# Mutating an antibody Fv against a cupin type-2 domain protein

The target is a cupin type-2 domain-containing protein from Actinomycetes.

Target sequence: MTETPRRVADSTDFARVPPASGSAWRLDSPARDLDANIIALTPGDTIDRHNGPALDVLIHVISGSGVLATDDEDIALSPGAIVWLPRRTPRAFTACEHGLSYLSVHQRKPGLSIGIAPPQ

Starting Fv, numbered sequentially along each chain: VH: QVQLVQSGAEVKKPGASVKVSCKASGYTKRILSSNWVRQAPGQGLEWIGWIFHIVNSAKYNEKFKGRVTMTRDTSISTAYMELSRLRSDDTAVYYCATTERFHPWLLAYWGQGTLVTVSS VL: DIQMTQSPSSLSASVGDRVTITCKASQNINNKLAWFQQKPGKAPKALIYSASSLQSGVPSRFSGSGSGTDFTLTISSLQPEDFATYYCQQERSALPTFGQGTKLEIK

The predicted pose of the binder on its target:
Amino acid sequence: MTETPRRVADSTDFARVPPASGSAWRLDSPARDLDANIIALTPGDTIDRHNGPALDVLIHVISGSGVLATDDEDIALSPGAIVWLPRRTPRAFTACEHGLSYLSVHQRKPGLSIGIAPPQ
Amino acid sequence: QVQLVQSGAEVKKPGASVKVSCKASGYTKRILSSNWVRQAPGQGLEWIGWIFHIVNSAKYNEKFKGRVTMTRDTSISTAYMELSRLRSDDTAVYYCATTERFHPWLLAYWGQGTLVTVSS
Amino acid sequence: DIQMTQSPSSLSASVGDRVTITCKASQNINNKLAWFQQKPGKAPKALIYSASSLQSGVPSRFSGSGSGTDFTLTISSLQPEDFATYYCQQERSALPTFGQGTKLEIK
């Protein structure tokens, strides 16, 4: 409501993998209906197989390389790749020799005033 | 479910190169990467490097820096390792081993080994 | 690099004995540890992955336990075909490393 359009990040700031794996950036707007993170994995690090959230996820690879494993097929991750992950699907990430950085976006349903999250 | 068949034994002189092949058959879609491991007579296992198949990304043990190249030809499900400037202490059995999608660093399946003998 | 230390280096046992082999990692590897069997003149064969999960086709007398840095392979009733050298491998990092091996001899 009091929010104005603003630049919240520059993906070129994440072209280098940080010394540790984890969330390198998170969208932090109080009244948001999206959650977004930039996730970094150091070379050879993994996110083990797990079920995805009850929401569809869109991923955009910023830098590095890796493999996204699913129960169906492996998906090569390279800069510029955009991957759609249907809700609840199992997935795992492996970063290759240069690490991996990617943007992850999905719907957010605020617990409060809430039941207002738009359908989509 | 995956079978790995390597090329035959080789006898080389110091200073030469050797190229060992590793052909996969069976359910090869589960193969994430190929690894090369050697075993000198009476010794333990020494990892040489890996190559990821779908991203064509490779990493080598620093001990072999500048002497090893790993490649693959996905059309014939074959991985290769070339070791140059051979020395007598490179005499060993060279194994290929593969990993699968949810266990990226586990050497799950092994070839029969290729004896490389380096003698003057 | 993550160093893997096995003990003992060798041991002798009789058919029917319970045998344990240990593997210690230089840092926490969670459950990312595999065990291999290698018979003379043969390639290593995977027995256990993720510390305790049995590979398909491996006899149930083989079991693995442990987490963090300390791991154990157990053979509950030794058979004549279990004569071999056993290796652990950490599967946590992109630089696979192996223990030095444990030679199991059957009396």

All structures, and every gain, loss or tie in binding, are computed rather than measured.

## Heavy Ile54→Tyr and Arg101→Gln

Heavy Ile54, in CDR-H2, rests against target Val67, Asp74, Ile75 and Ala76. Heavy Arg101, in CDR-H3, touches target Ala69, hydrogen-bonds to the backbone of the Thr70–Asp72 loop and forms a salt bridge with Asp74.

With both mutations, the starting design is predicted to remain by far the better binder. The candidate cannot be placed reliably on the target. Glutamine lacks arginine's charge and reach, and tyrosine may be too bulky, so either could be responsible.

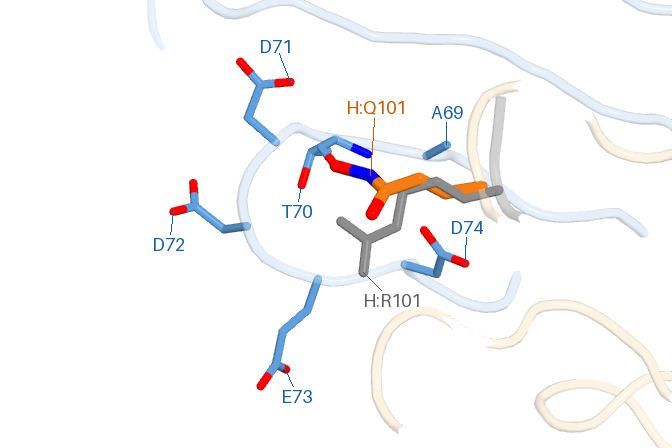
Heavy Arg101→Gln beside target Ala69 to Asp74, with the old side chain gray, the new one orange and target residues blue. These views use one predicted model apiece and draw its polar contacts as dashes; only those that persist from model to model count as bonds in the text.

## Heavy Ser57→Asp and Phe102→Tyr

Heavy Ser57, in CDR-H2, touches target Cys96 and hydrogen-bonds to Glu97. Heavy Phe102, in CDR-H3, sits among target Arg49, Ala69, Thr70 and Ala92.

Predicted affinity goes up, and this becomes the best design so far. Tyr102 keeps the ring's contacts and adds hydrogen bonds to target Asp71 and the Thr70 and Asp71 backbone. Asp57 stays against target Cys96 and bonds to the Glu97 backbone. Heavy Lys59 gains a salt bridge with Glu97, while heavy Ala58 loses its backbone bond there. A hydroxyl reaching a polar loop is an appealing explanation, but either mutation may contribute.

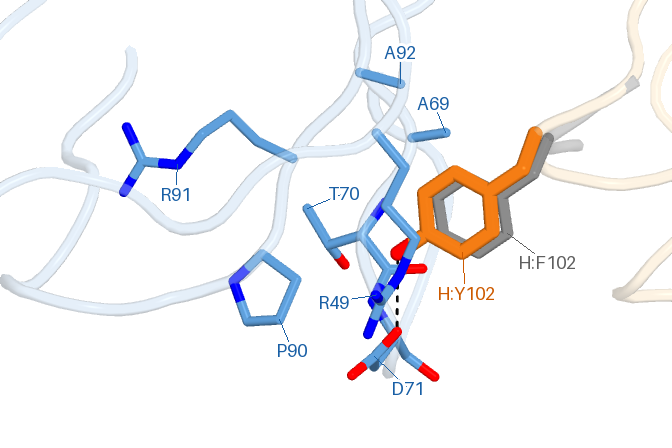
Heavy Phe102→Tyr among target Arg49, Ala69, Thr70, Asp71 and Ala92.

## Heavy Pro104→Asn and light Arg92→Lys

Heavy Pro104, in CDR-H3, lies against target Thr94, and light Arg92, in CDR-L3, pairs with target Asp45.

The prediction here is much poorer binding than the best design so far, and no dependable bound structure emerges. Losing proline may loosen CDR-H3, and lysine, although still positive, may not reproduce arginine's salt bridge.

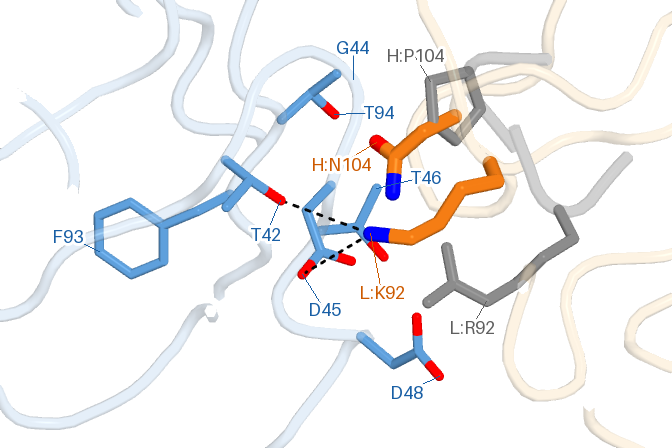
Heavy Pro104→Asn and light Arg92→Lys near target Gly44, Asp45, Asp48 and Thr94.

## Heavy Arg101→Gln and Tyr102→Val

Both original residues hydrogen-bond to the target's Thr70–Asp72 loop, and the tyrosine also touches Arg49, Ala69 and Ala92.

Following these mutations, the Fv is expected to bind far less tightly. Its position on the target is again uncertain. Removing a positive charge and an aromatic ring together probably leaves little to hold this acidic loop.

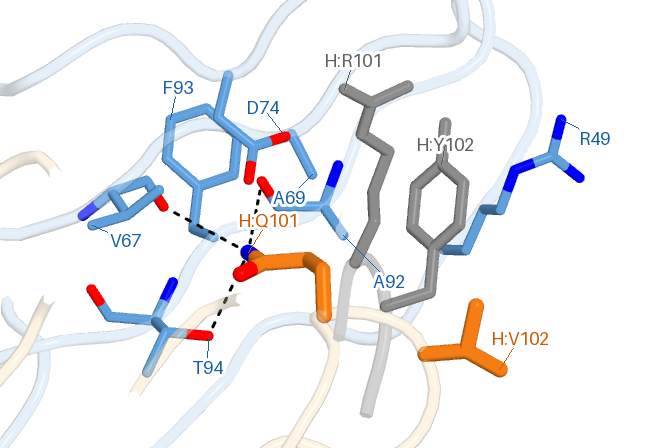
Heavy Arg101→Gln and Tyr102→Val near target Arg49, Ala69, Asp74 and Ala92.

## Heavy Leu32→Gln and Glu100→Arg

Heavy Leu32, in CDR-H1, touches target Val67. Heavy Glu100, in CDR-H3, makes no persistent contact.

On this prediction, the pair makes binding stronger, and both mutations are carried forward. Gln32 keeps Val67 and adds a hydrogen bond to target Asp74. Arg100 makes no lasting contact either, though reversing the charge may suit such an acidic surface. The two effects cannot be separated.

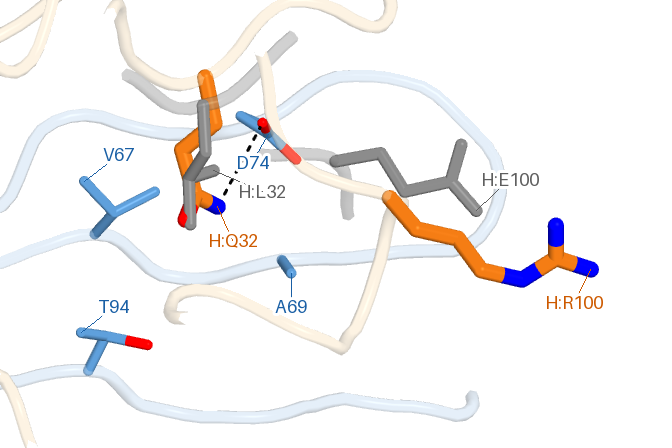
Heavy Leu32→Gln and Glu100→Arg with target Val67, Ala69, Asp74 and Thr94.

## Heavy Ile54→Leu and Asp57→Ser

Heavy Ile54 covers target Val67 and Asp74 to Ala76. Heavy Asp57 touches target Cys96 and now hydrogen-bonds to Ser65 as well as the Glu97 backbone.

This candidate's predicted binding is probably indistinguishable from that of the best design so far, which stays in place. Leu54 loses Val67 and Ser57 loses Ser65, but the other contacts survive. Those two contacts seem dispensable, unless the mutations offset each other.

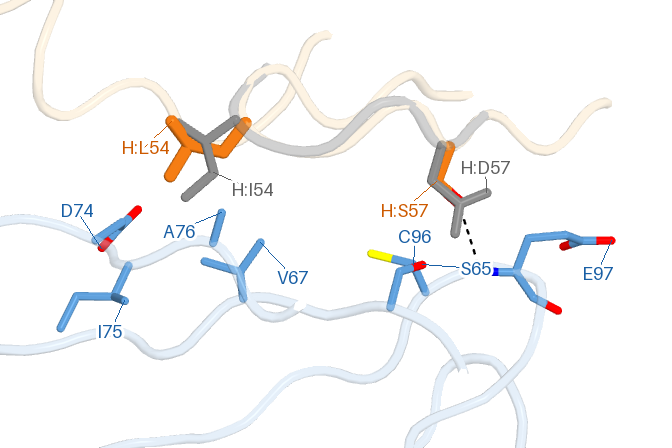
Heavy Ile54→Leu and Asp57→Ser near target Ser65, Val67, Asp74 to Ala76, Cys96 and Glu97.

## Heavy Asp57→Glu and Trp105→Ile

Heavy Asp57 contacts target Ser65, Cys96 and Glu97. Heavy Trp105, in CDR-H3, lies across target Gly44 and Thr94 and hydrogen-bonds to the Gly44 backbone.

If these go in, the best design so far is predicted to stay well ahead. Glu57 retains only the Ser65 bond, and Ile105 touches only target Thr46. Glutamate may be too long for its site, while isoleucine has neither the indole's flat face nor its hydrogen-bond donor.

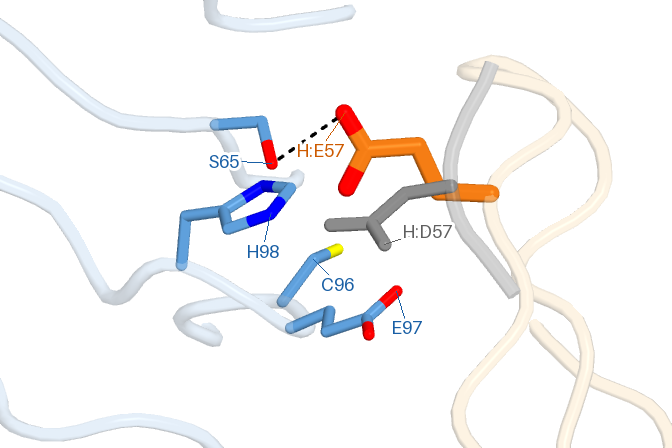
Heavy Asp57→Glu beside target Ser65, Cys96 and Glu97.

## Heavy Ile54→Val and Tyr102→Leu

Heavy Ile54 spans target Val67 and Asp74 to Ala76, while heavy Tyr102 links target Arg49, Ala69 and Ala92 with the Thr70–Asp72 loop.

Computed affinity falls sharply. Val54 reaches only Ala76, and Leu102 only Arg49, with no hydrogen bonds. Hydrophobicity alone seems insufficient when both side chains shrink.

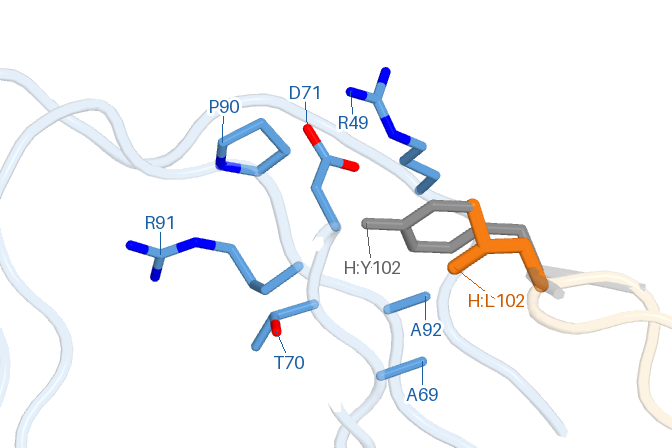
Heavy Tyr102→Leu among target Arg49, Ala69, Thr70, Asp71 and Ala92.

## Heavy His53→Arg and Ala58→Arg

Both positions are in CDR-H2. Heavy His53 has no regular partner on the target, and heavy Ala58 only grazes target Glu97.

What comes out is a better predicted binder, which becomes the best design so far. Arg53 just brushes target Asp74, and Arg58 makes no stable contact. Heavy Val55 gains target Cys96, but the hydrogen bonds from heavy Gln32 to target Asp74 and heavy Asp57 to target Ser65 disappear. The contacts do not explain the gain, though longer-range attraction to the acidic target might.

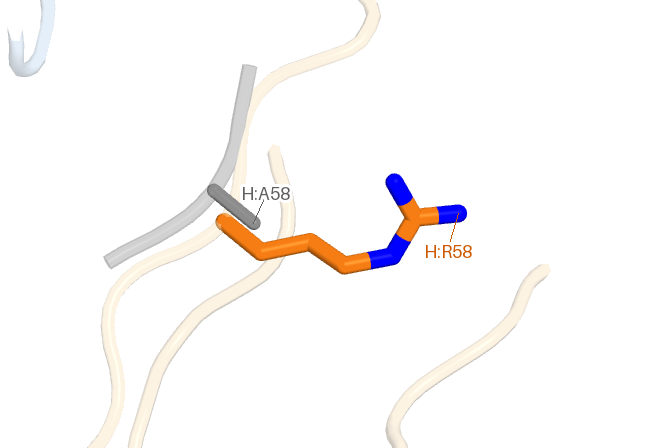
Heavy Ala58→Arg, with no target residue close enough to be drawn.

## Heavy Val55→Phe and Tyr102→Phe

Heavy Val55, in CDR-H2, touches target Ala76 and Cys96. Heavy Tyr102 provides both ring contacts and hydrogen bonds at target Thr70 and Asp71.

After these mutations, modelled binding is much looser. Phe102 keeps the ring contacts but loses the bonds. Phe55 adds target Ser65 and Gly66, and heavy Arg53 gains a salt bridge with target Asp74. However, heavy Ile54 loses target Ile75 and heavy Asp57 loses Cys96. The missing hydroxyl, a displaced CDR-H2 or both may outweigh the additions.

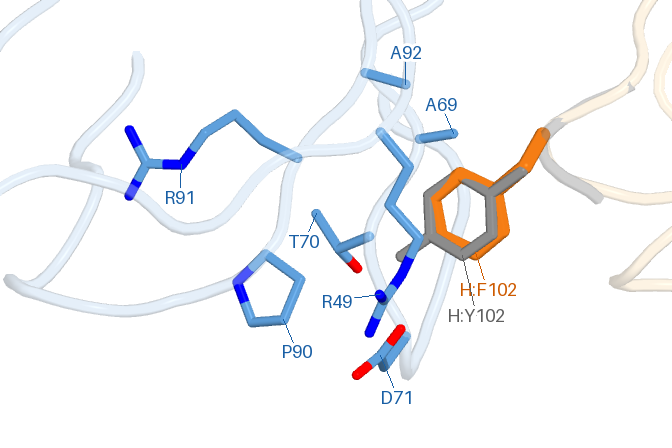
Heavy Tyr102→Phe with target Arg49, Ala69, Thr70, Asp71 and Ala92.

## Heavy Tyr102→Val and Trp105→Val

These CDR-H3 aromatics hold separate parts of the target: Tyr102 the site around Arg49 and Asp71, and Trp105 the strands at Gly44 and Thr94.

On this prediction, binding becomes far weaker, with no convincing arrangement of the complex. Two valines probably cannot fill the space the rings leave, and their side chains cannot hydrogen-bond.

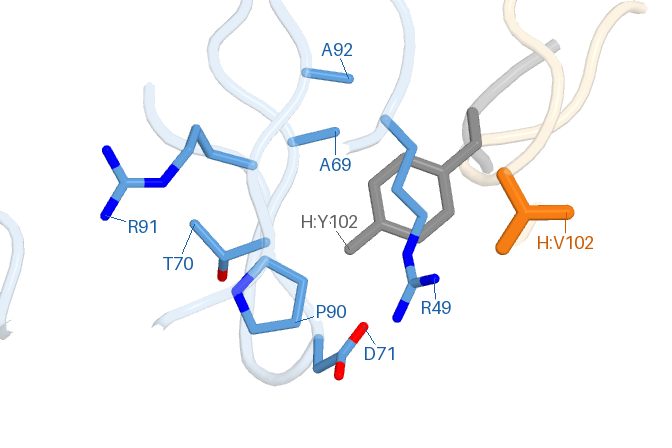
Heavy Tyr102→Val near target Arg49, Ala69 to Asp71 and Ala92.

## Heavy Phe52→Asp and Ile54→Lys

Heavy Phe52, in CDR-H2, lies against target Val67 and Cys96. Heavy Ile54 shares Val67 and extends over Asp74 to Ala76.

This pair is flagged as probably much looser in predicted binding than the best design so far. Asp52 scarcely reaches Val67 and Cys96, and Lys54 keeps just a hydrogen bond to the Asp74 backbone. Charges are likely poor partners for this largely nonpolar patch.

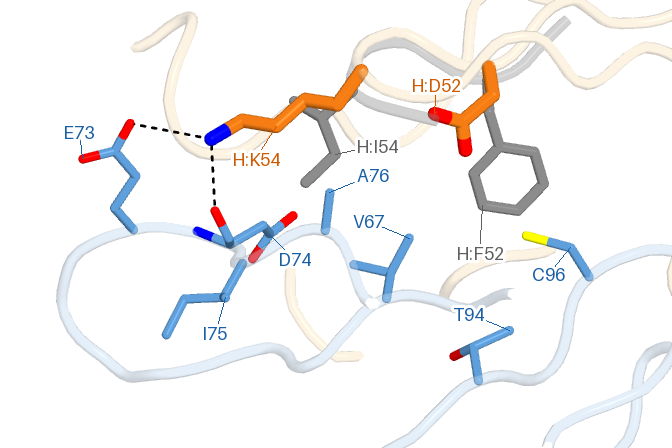
Heavy Ile54→Lys and Phe52→Asp near target Val67, Asp74 to Ala76 and Cys96.

## Heavy Phe52→Ser and Tyr102→Phe

Heavy Phe52 covers target Val67 and Cys96, and heavy Tyr102 hydrogen-bonds to target Thr70 and Asp71.

With these in place, the best design so far remains the better predicted binder. Ser52 makes no sustained contact, and Phe102 again keeps the ring contacts without the bonds. The drop is clear but smaller than when Phe102 accompanied Phe55, suggesting that the ring at 55 had a cost of its own.

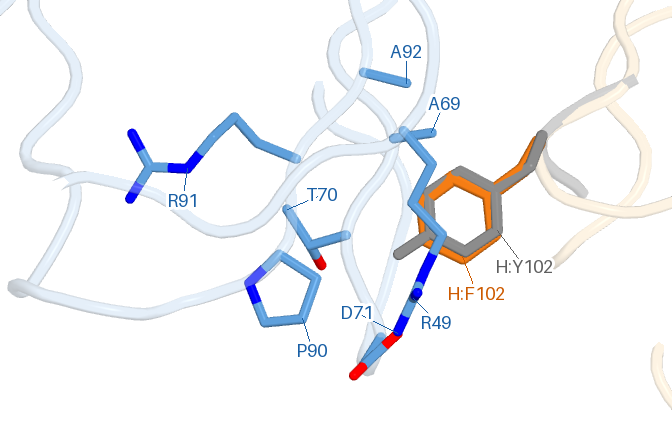
Heavy Tyr102→Phe beside target Arg49, Ala69, Thr70, Asp71 and Ala92.

## Heavy Phe52→His and light Arg92→Leu

Heavy Phe52 contacts target Val67 and Cys96, while light Arg92 forms the salt bridge with target Asp45.

Predicted affinity goes down steeply. His52 preserves both contacts, whereas Leu92 loses the salt bridge and only skims target Gly44. That points toward the light-chain mutation, although the more polar ring at 52 could also hurt.

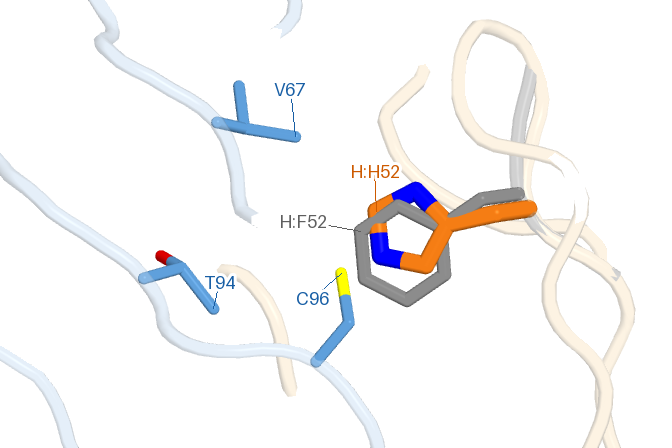
Heavy Phe52→His with target Val67, Thr94 and Cys96.

## Heavy Gln32→Glu and Pro104→Ile

Heavy Gln32 rests on target Val67, and heavy Pro104 on target Thr94.

The upshot is far worse predicted binding. Glu32 leaves Val67 and lies at the fringe of target Asp74, a like charge. Ile104 touches both Val67 and Thr94, and heavy Tyr102 and Trp105 gain target Arg91 and Cys96, respectively. Meanwhile, heavy Val55 and Asp57 lose Cys96, and Asp57 loses its Glu97 backbone bond. Repulsion or a reshaped CDR-H3 may be shifting the Fv.

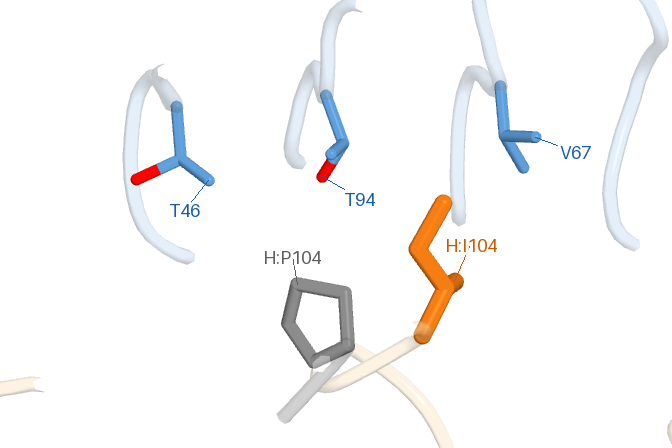
Heavy Pro104→Ile near target Thr46, Val67 and Thr94.

## Heavy Arg53→Tyr and Val55→His

Heavy Arg53 lightly touches target Asp74, and heavy Val55 sits against target Ala76 and Cys96.

Following these mutations, the Fv is predicted to bind much less tightly. Tyr53 finds no steady partner. His55 contacts target Ser65, Gly66 and Ala76 to Ser78, bonding to the Gly66 and Leu77 backbone. Heavy Arg30 bonds to the target Asp71 backbone, and heavy Gln32 regains Asp74. Yet Val55's Cys96 contact is gone, and heavy Asp57 loses Cys96 and Glu97. As with Phe55, a ring here may push CDR-H2 out of place, and the lost positive charge could also matter.

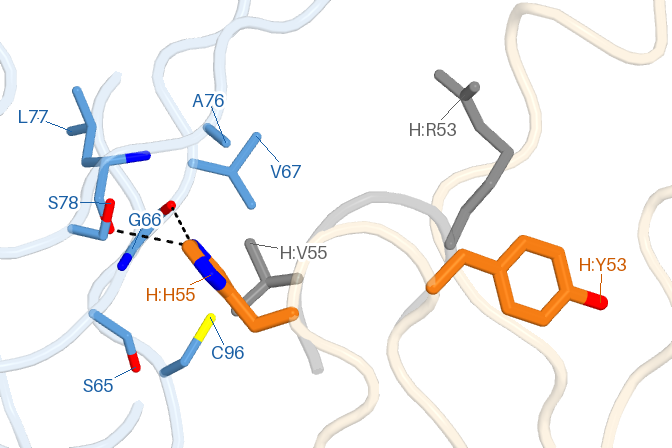
Heavy Val55→His and Arg53→Tyr near target Ser65, Gly66, Ala76 to Ser78 and Cys96.

## The final design and what the target wants

The best design overall carries heavy Leu32→Gln, His53→Arg, Ser57→Asp, Ala58→Arg, Glu100→Arg and Phe102→Tyr. It is predicted to bind far better than the starting Fv, with a confidently modelled interface.

Final sequence: VH: QVQLVQSGAEVKKPGASVKVSCKASGYTKRIQSSNWVRQAPGQGLEWIGWIFRIVNDRKYNEKFKGRVTMTRDTSISTAYMELSRLRSDDTAVYYCATTRRYHPWLLAYWGQGTLVTVSS VL: DIQMTQSPSSLSASVGDRVTITCKASQNINNKLAWFQQKPGKAPKALIYSASSLQSGVPSRFSGSGSGTDFTLTISSLQPEDFATYYCQQERSALPTFGQGTKLEIK

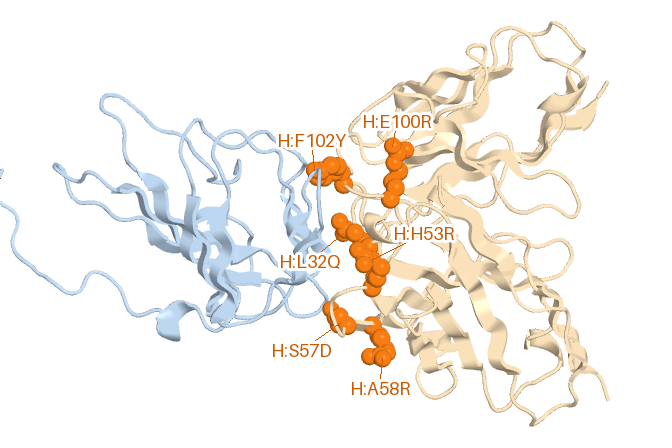
The final complex, with the target pale blue, the binder pale orange and side chains that differ from the start as orange spheres.

Because mutations came in pairs, individual preferences are inferences. In CDR-H3, the predictions favor heavy Arg101 and Tyr102 hydrogen-bonding to the target's Thr70–Asp72 loop, Pro104 against target Thr94, and Trp105 across target Gly44 and Thr94.

Over the target's Val67, Ala76 and Cys96 patch, they favor nonpolar heavy-chain residues: phenylalanine at 52, isoleucine or leucine at 54, and a compact valine at 55. Heavy Gln32 suits the edge of that patch, and a short aspartate or serine at heavy 57 suits target Cys96 and the Glu97 backbone.

Around the rim, they favor positive charge. Heavy Lys59, light Lys32 and light Arg92 pair with target Glu97, Asp48 and Asp45, respectively, and arginines at heavy 53, 58 and 100 may help from a distance.

The predictions argue against shrinking the CDR-H3 aromatics, dropping the Tyr102 hydroxyl, replacing Pro104 or either anchoring arginine (heavy 101 and light 92), putting charges on the nonpolar patch, and placing a ring at heavy 55, even when it adds contacts.